# Tuning a minibinder against a helix-turn-helix protein

We began with an 84-residue helical minibinder, modelled against the helices and a long loop of its target, a helix-turn-helix domain protein from the Chlorobium/Pelodictyon group. All structures and binding effects here were computed predictions, not laboratory measurements.

Target: MKIVSKAQYEKALREIESFMNAFSDGENATNDAKITELAKAIEDYEDRHVVMPMPLVIKKPETLPDVIELKMFEKKMKRKDMAKLLGISDTRLSEVMHGKRKVNMELAKRLYKTLGVDPKFILEKS

Starting design: GITKEEAIEILESLISAIESGDEAEAKKQKAELYKVVAYLNRNGEKPDSPPVQILKQVARQQYPEYLKYYKDDLKEILESIKSQ

This is the structural model for those sequences.
């Protein structure tokens, strides 16, 4: 099954919901196969289309990595492009994003000047 | 439908992939979460309950790097299934 339109995508979401809610007598593996097929088709469509303009979890960023991820999403930037914008290496940005390295004062200043991150938020979350 | 043991394995593999930063494995296991939802529904979970809603949100997360924010929720769901 291949999803090529928004209407087909929305129908697939309704169908997989129906299969998830259906009771199985344990003899019928058809629901698992249909769920797997629909899940792959849904994932393929989502890989090619932004259906959620923001990450589902991050409505209120609570950390500086959260804000950086939101800025990358808003600007449609890859991590290497953001590292270049912030004037740091890909490795250093990766370490910051994964919590292996703290945001130092120099990076904090770049978050303010380059990305417009609220200075109060930076001071509270550094 | 999948078994309890299969649901546990999917969640354990997903959590492990999230913790190790293996985005390809996390994406693979994330797609299996629809079957874990079906397992929960068949075993009496309501469709609007927090565990079911959380798993649906994780399954639909388009950005693998954000899966880490669900890690604690996934661990709670895993432990709940194990305790049944």
């Amino acid at each position: 099954m291949k999803i090529v339109s928004k209407a087909q995508y929305e129908k697939a979401l309704r169908e997989i919901e129906s299969f998830m809610n259906a009771f199985s007598d344990g003899e019928n593996a058809t629901n698992d196969a249909k769920i797997t097929e629909l899940a792959k088709a849904i994932e393929d469509y989502e890989d090619r289309h932004v259906v959620m303009p923001m990450p589902l979890v991050i409505k209120k960023p609570e950390t500086l990595p959260d804000v950086i991820e939101l800025k990358m999403f808003e600007k449609k930037m890859k991590r290497k492009d953001m590292a270049k914008l912030l004037g740091i290496s890909d490795t250093r940005l990766s370490e910051v994003m994964h919590g292996k390295r703290k945001v130092n004062m120099e990076l904090a200043k770049r978050l303010y000047k380059t990305l417009g991150v609220d200075p109060k938020f930076i001071l509270e979350k550094s | 439908g999948i078994t309890k043991e299969e649901a546990i394995e999917i969640l354990e593999s997903l959590i492990s992939a999230i913790e190790s930063g293996d985005e390809a494995e996390a994406k693979k296991q994330k797609a299996e979460l629809y079957k874990v939802v079906a397992y929960l529904n068949r075993n009496g979970e309501k469709p609007d309950s927090p565990p079911v809603q959380i798993l649906k949100q994780v399954a639909r997360q388009q950005y693998p790097e954000y899966l880490k924010y669900y890690k604690d929720d996934l661990k709670e769901i895993l432990e709940s299934i194990k305790s049944q």

On binder helix 2, Tyr34, Val37 and Ala38 gathered around target Met20, while Lys27 paired with target Asp47. Helix 3 offered Lys56 and Arg60 to target Glu17 and Glu46. In the next binder loop, Gln62 hydrogen-bonded to the target backbone, and helix 4 rested against target Ile58. Each candidate mutated the best binder so far, the template.

## Candidate 1

Mutating glycine 1 to serine, alanine 31 to arginine and tyrosine 66 to histidine left computed binding about level, so the template stayed. Arg31 made a salt bridge to target Glu43, but position 66 lost its packing against target Pro55 and Ile58. Gain and loss may have cancelled.

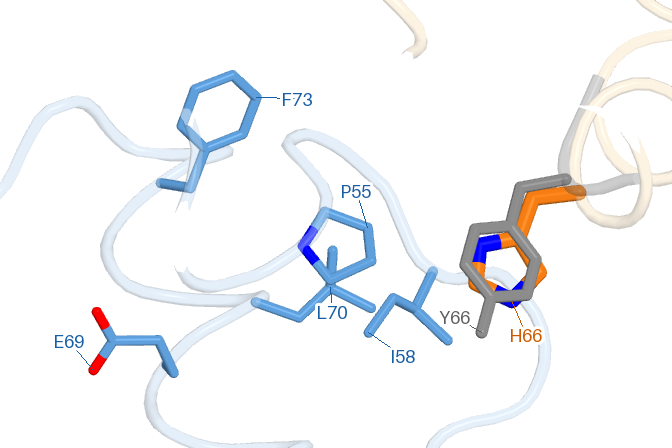
Tyrosine 66 (gray) to histidine (orange), with target Pro55, Ile58 and Phe73 in blue. Each close-up shows one of several predicted models, with close polar atoms joined by dashes; the text goes by what most predictions agree on, which may be fewer bonds.

## Candidate 2

Lysine 27 to arginine, alanine 31 to glutamine and glutamine 57 to serine were predicted to weaken binding. Both new helix 2 residues bonded with target Glu43, and position 57 lost only a faint contact with target Leu56. These contacts did not explain the decline.

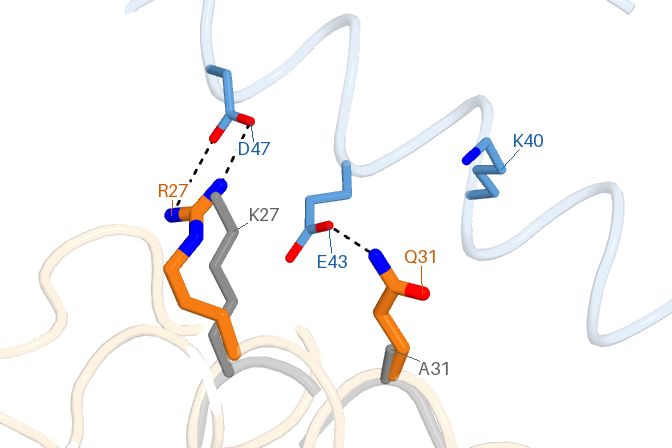
Lysine 27 to arginine and alanine 31 to glutamine, with target Lys40, Glu43 and Asp47.

## Candidate 3

With glycine 1 to histidine, arginine 42 to alanine and glutamine 61 to tryptophan, computed binding went down sharply. The original residues had only grazed the target, and the mutant could not be placed reliably, leaving the cause unclear.

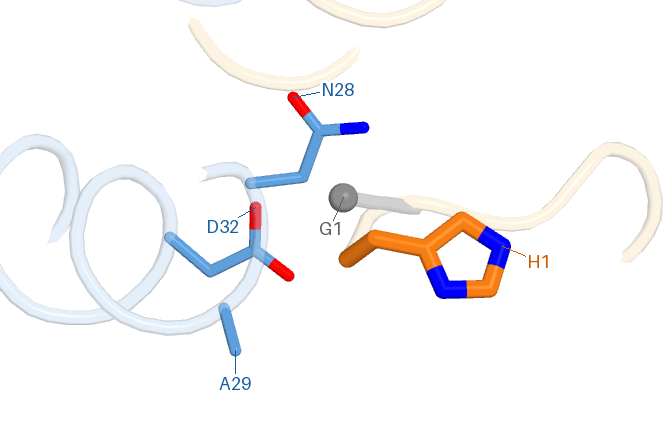
Glycine 1 to histidine, with target Asn28, Ala29 and Asp32.

## Candidate 4

Asparagine 41 to valine, tyrosine 63 to aspartate and glutamate 65 to arginine made a design inferior by the score. Its placement was uncertain, though valine could not have supplied the asparagine side chain's hydrogen bonds to target Asn21 and the Met20 backbone.

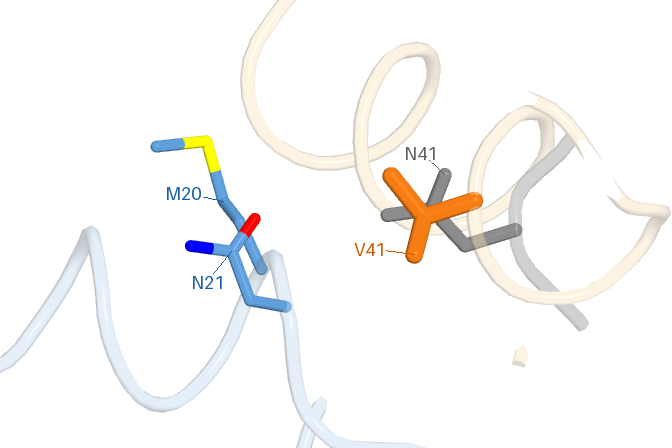
Asparagine 41 to valine, with target Met20 and Asn21.

## Candidate 5

Lysine 27 to leucine, arginine 42 to lysine and tyrosine 70 to phenylalanine were expected to give a much weaker binder. No dependable complex emerged. Removing the positive charge that had paired with target Asp47 may have contributed.

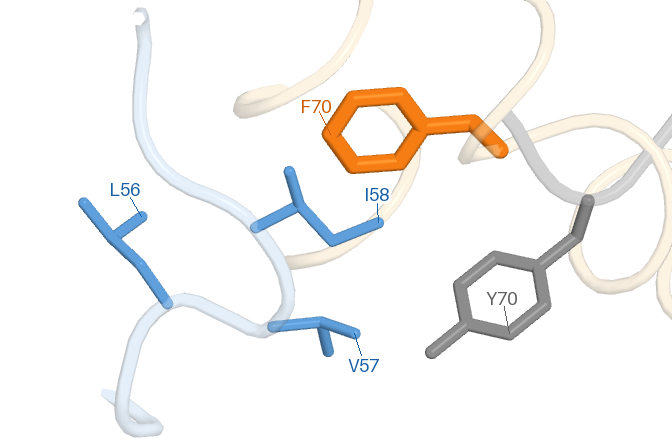
Tyrosine 70 to phenylalanine, with target Leu56, Val57 and Ile58.

## Candidate 6

After lysine 30 to leucine, valine 37 to alanine and tyrosine 70 to alanine, computed binding went down. The arrangement was unresolved, but shortening Val37 plausibly removed hydrophobic cover from target Met20.

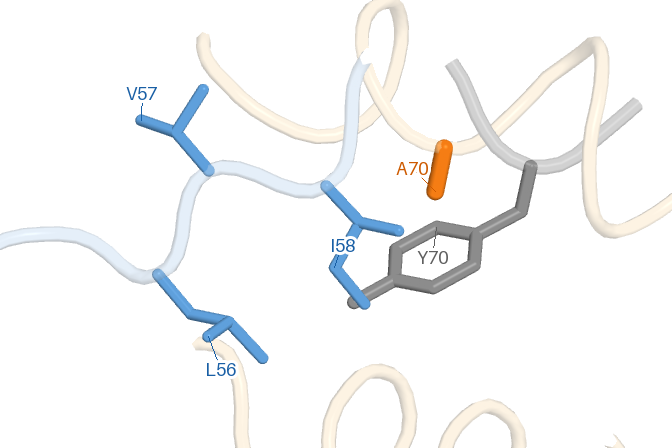
Tyrosine 70 to alanine, with target Leu56, Val57 and Ile58.

## Candidate 7

Lysine 35 to arginine, asparagine 41 to histidine and arginine 60 to lysine were predicted to weaken binding. The binder shifted, and position 60 left target Tyr9, Leu13 and Glu46 for Phe73 and Lys76. Lysine kept the charge but perhaps could not replace arginine's broad hydrogen-bonding group. Binder His41 also traded hydrogen bonds for packing against target Asn21 and Phe23.

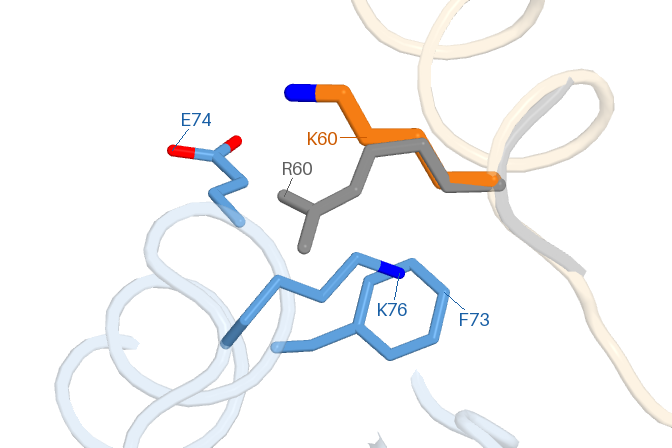
Arginine 60 to lysine, with target Phe73, Glu74 and Lys76, the old binder overlaid on the new pose.

## Candidate 8

The combination of alanine 31 to leucine, lysine 56 to glutamate and arginine 60 to lysine was inferior by the score. Its geometry was doubtful. Lys56 had formed a salt bridge with target Glu17, so reversing its charge may have introduced repulsion.

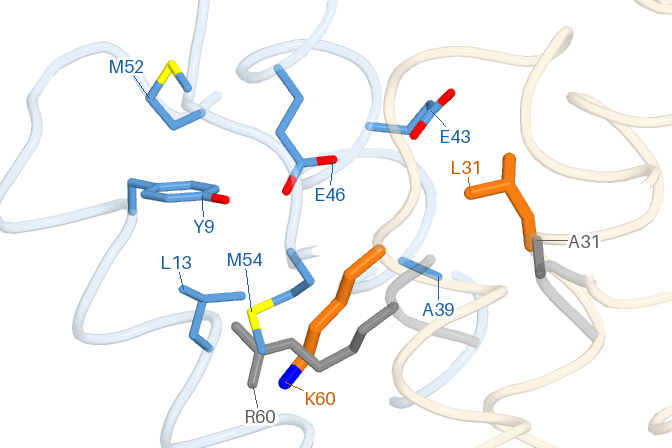
Arginine 60 to lysine and alanine 31 to leucine, with target Tyr9, Ala39, Glu43 and Glu46.

## Candidate 9

Asparagine 41 to aspartate, arginine 60 to asparagine and tyrosine 69 to alanine sent computed binding far down. No trustworthy placement was found. Possible costs included the salt bridge from position 60 to target Glu46 and the ring that had covered target Val57 and Ile58.

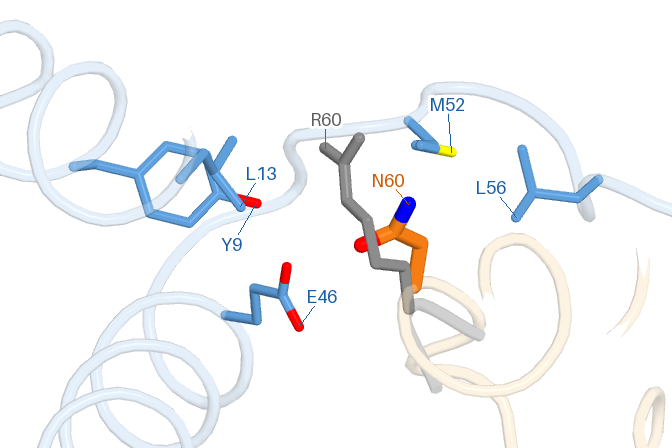
Arginine 60 to asparagine, overlaid on the template's pose, with target Tyr9, Leu13 and Glu46.

## Candidate 10

Alanine 38 to leucine, tyrosine 69 to phenylalanine and tyrosine 70 to arginine were predicted to weaken binding greatly. Ala38 had already touched target Met20, so leucine may have crowded it, but the complex was too uncertain to tell.

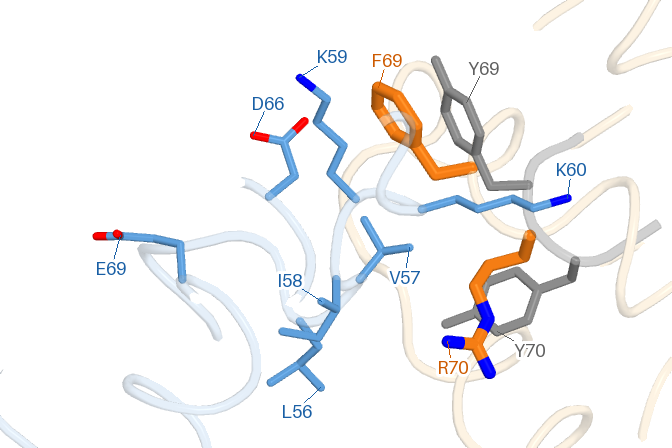
Tyrosine 69 to phenylalanine and tyrosine 70 to arginine, with target Leu56, Val57 and Ile58.

## Candidate 11

Glycine 1 to serine, alanine 31 to arginine and tyrosine 63 to phenylalanine were predicted to strengthen binding, and this became the template. Where alanine had hardly reached, Arg31 lay along target Ala39 and Lys40 and paired with acidic Glu43. Binder Ser1 made a backbone hydrogen bond to target Asp32, while Phe63 only brushed target Val50.

Candidate 1 had shared the first two mutations without a gain, suggesting that adding Phe63, keeping Tyr66, or both mattered.

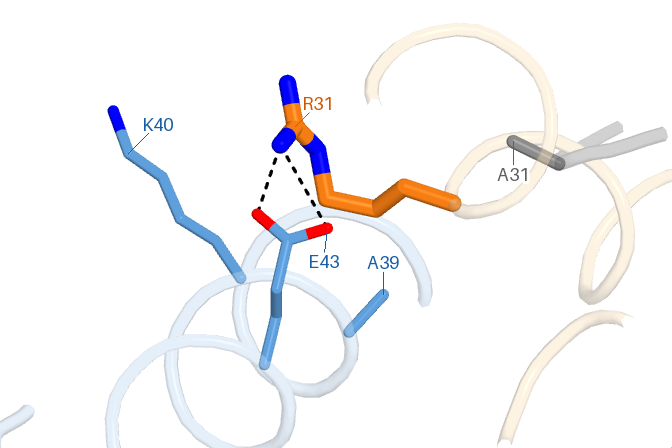
Alanine 31 to arginine, with target Ala39, Lys40 and Glu43.

## Candidate 12

With glutamate 6 to glutamine, valine 52 to alanine and tyrosine 69 to phenylalanine, computed binding went up, and all three were carried forward. Of these, only position 69 steadily touched the target, keeping target Ile58 while exchanging Glu69 and Leu70 for Phe73. A ring without a hydroxyl may have suited those hydrophobic neighbours, although the same mutation had not rescued candidate 10.

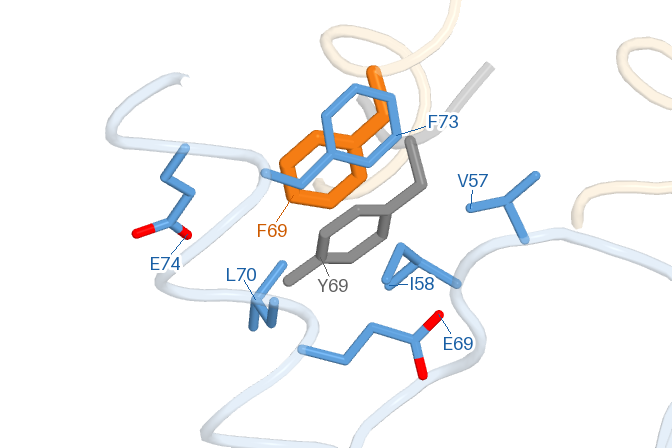
Tyrosine 69 to phenylalanine, with target Ile58, Leu70 and Phe73.

## Candidate 13

Tyrosine 34 to serine, glutamine 61 to methionine and glutamine 62 to lysine were expected to make a far weaker binder. It had no well-defined position. Serine removed the ring from target Ile16, Met20 and Ala39, and lysine probably could not reproduce glutamine's hydrogen bonds to the target backbone, since an amide both donates and accepts them.

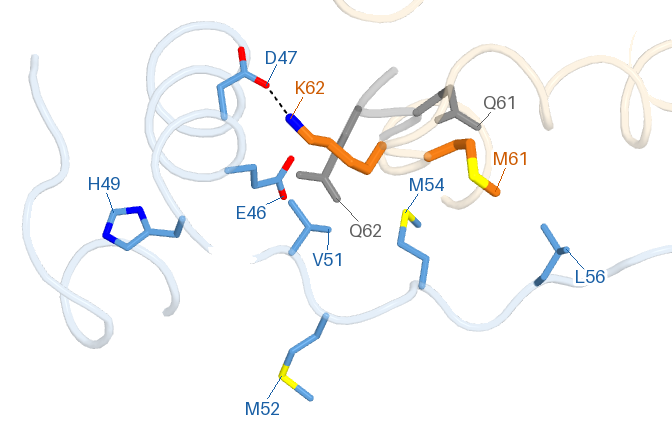
Glutamine 62 to lysine and glutamine 61 to methionine, with target Glu46, His49, Val51 and Met52.

## Candidate 14

Valine 37 to arginine, glutamine 61 to valine and phenylalanine 69 to valine proved far inferior by the score. The modelled complex was unreliable. A long charged side chain beside target Met20 and a missing ring beside target Ile58 and Phe73 were both plausible liabilities.

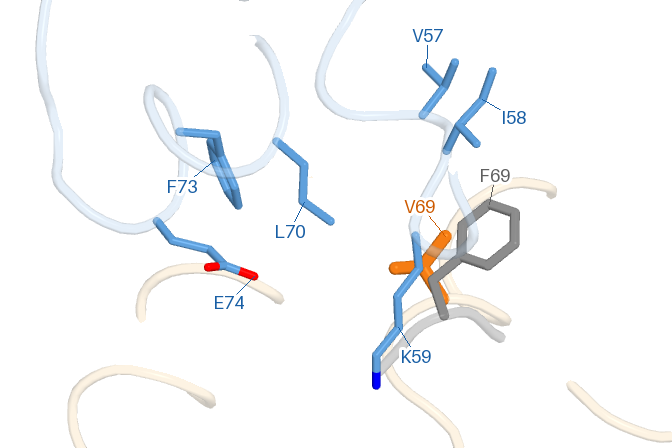
Phenylalanine 69 to valine, with target Ile58, Leu70 and Phe73.

## Candidate 15

Isoleucine 2 to methionine, glutamine 6 back to glutamate and asparagine 41 to isoleucine were expected to give a stronger binder, which became the template. Ile41 gave up hydrogen bonds and instead leaned against target Asn21. Binder Met2 gained a backbone hydrogen bond to target Asp32, and binder Arg42 switched its hydrogen bond from the backbone of target Ala22 to that of Asn28.

Asparagine's bonds therefore seemed dispensable. Yet valine at position 41 had accompanied a decline, so hydrophobicity alone could not be credited.

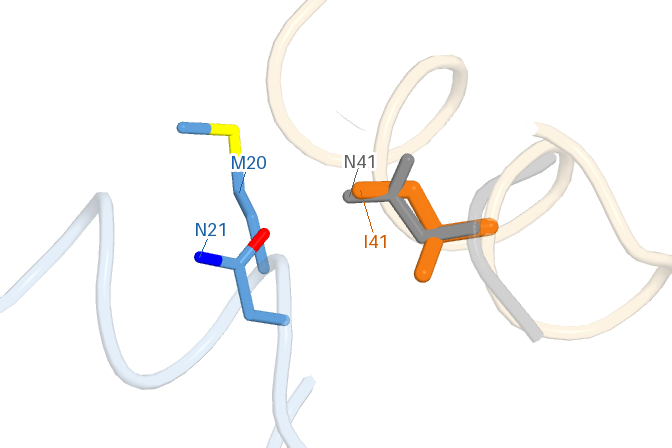
Asparagine 41 to isoleucine, with target Met20 and Asn21.

## Candidate 16

Lysine 27 to arginine, arginine 60 to lysine and phenylalanine 63 to isoleucine drove computed binding steeply down. Lys60 lost the salt bridge to target Glu46, Ile63 left target Val50 and Phe73 for Pro53, and binder Gln62 lost hydrogen bonds to the backbone of target Glu46 and His49. An added bridge from Arg27 to target Glu43 apparently could not compensate.

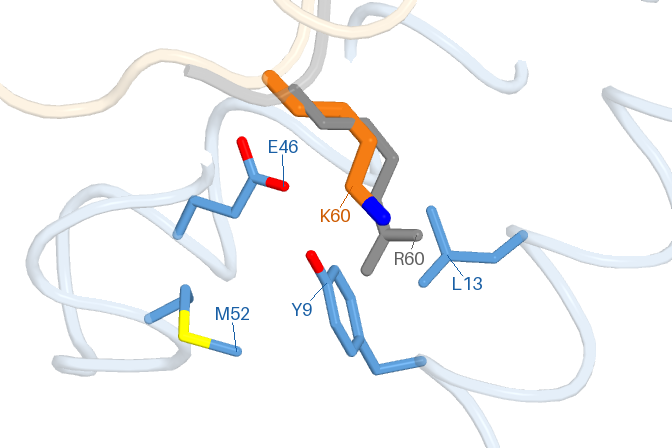
Arginine 60 to lysine, with target Tyr9, Leu13 and Glu46.

## Candidate 17

Arginine 31 to alanine, tyrosine 34 to arginine and glutamine 57 to glutamate were predicted to weaken binding. Ala31 surrendered the bridge to target Glu43, Arg34 kept target Ile16 and Met20 but lost Ala39, and Glu57 let go of target Leu56. Binder Arg60 also lost its bridge to target Glu46, so the cost may have been shared.

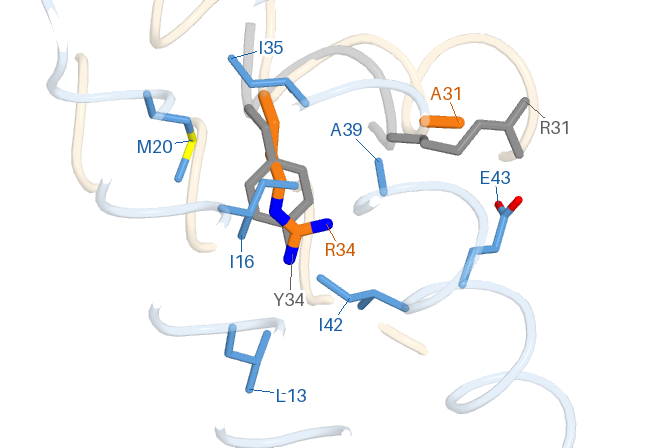
Tyrosine 34 to arginine and arginine 31 to alanine, with target Ile16, Met20, Ala39 and Glu43.

## What this target asked of a binder

Candidate 15 was the best overall, far superior to the start by the score, with a confidently predicted interface.

Final design: SMTKEEAIEILESLISAIESGDEAEAKKQKRELYKVVAYLIRNGEKPDSPPAQILKQVARQQFPEYLKFYKDDLKEILESIKSQ

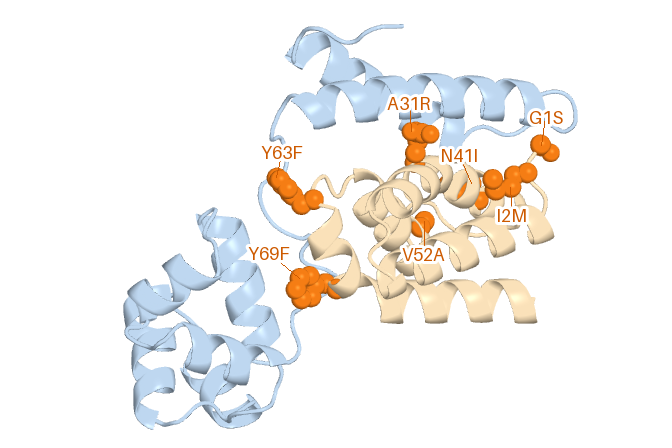
The final complex, with the target pale blue, the binder pale orange and side chains changed from the start as orange spheres.

Because mutations came in groups, lessons about single positions remained inferences. On binder helix 2, the predictions favored aromatic Tyr34 and compact Val37 and Ala38 around target Met20, with Ile41 nearby. They also favored positive side chains facing the target's acids: binder Lys27, Arg31, Lys56 and Arg60 opposite target Asp47, Glu43, Glu17 and Glu46, respectively. Farther along the binder, they favored the amide of Gln62 against the target backbone, and rings at 63, 66 and 69 in the region of target Val50, Pro55, Asp66 and Phe73.

The predictions argued against bulk or charge at binder positions 37 and 38, an acid at 56, and small residues in place of the interface rings. Every candidate that replaced binder Lys27 or Arg60 lost computed binding, even when the replacement kept the positive charge.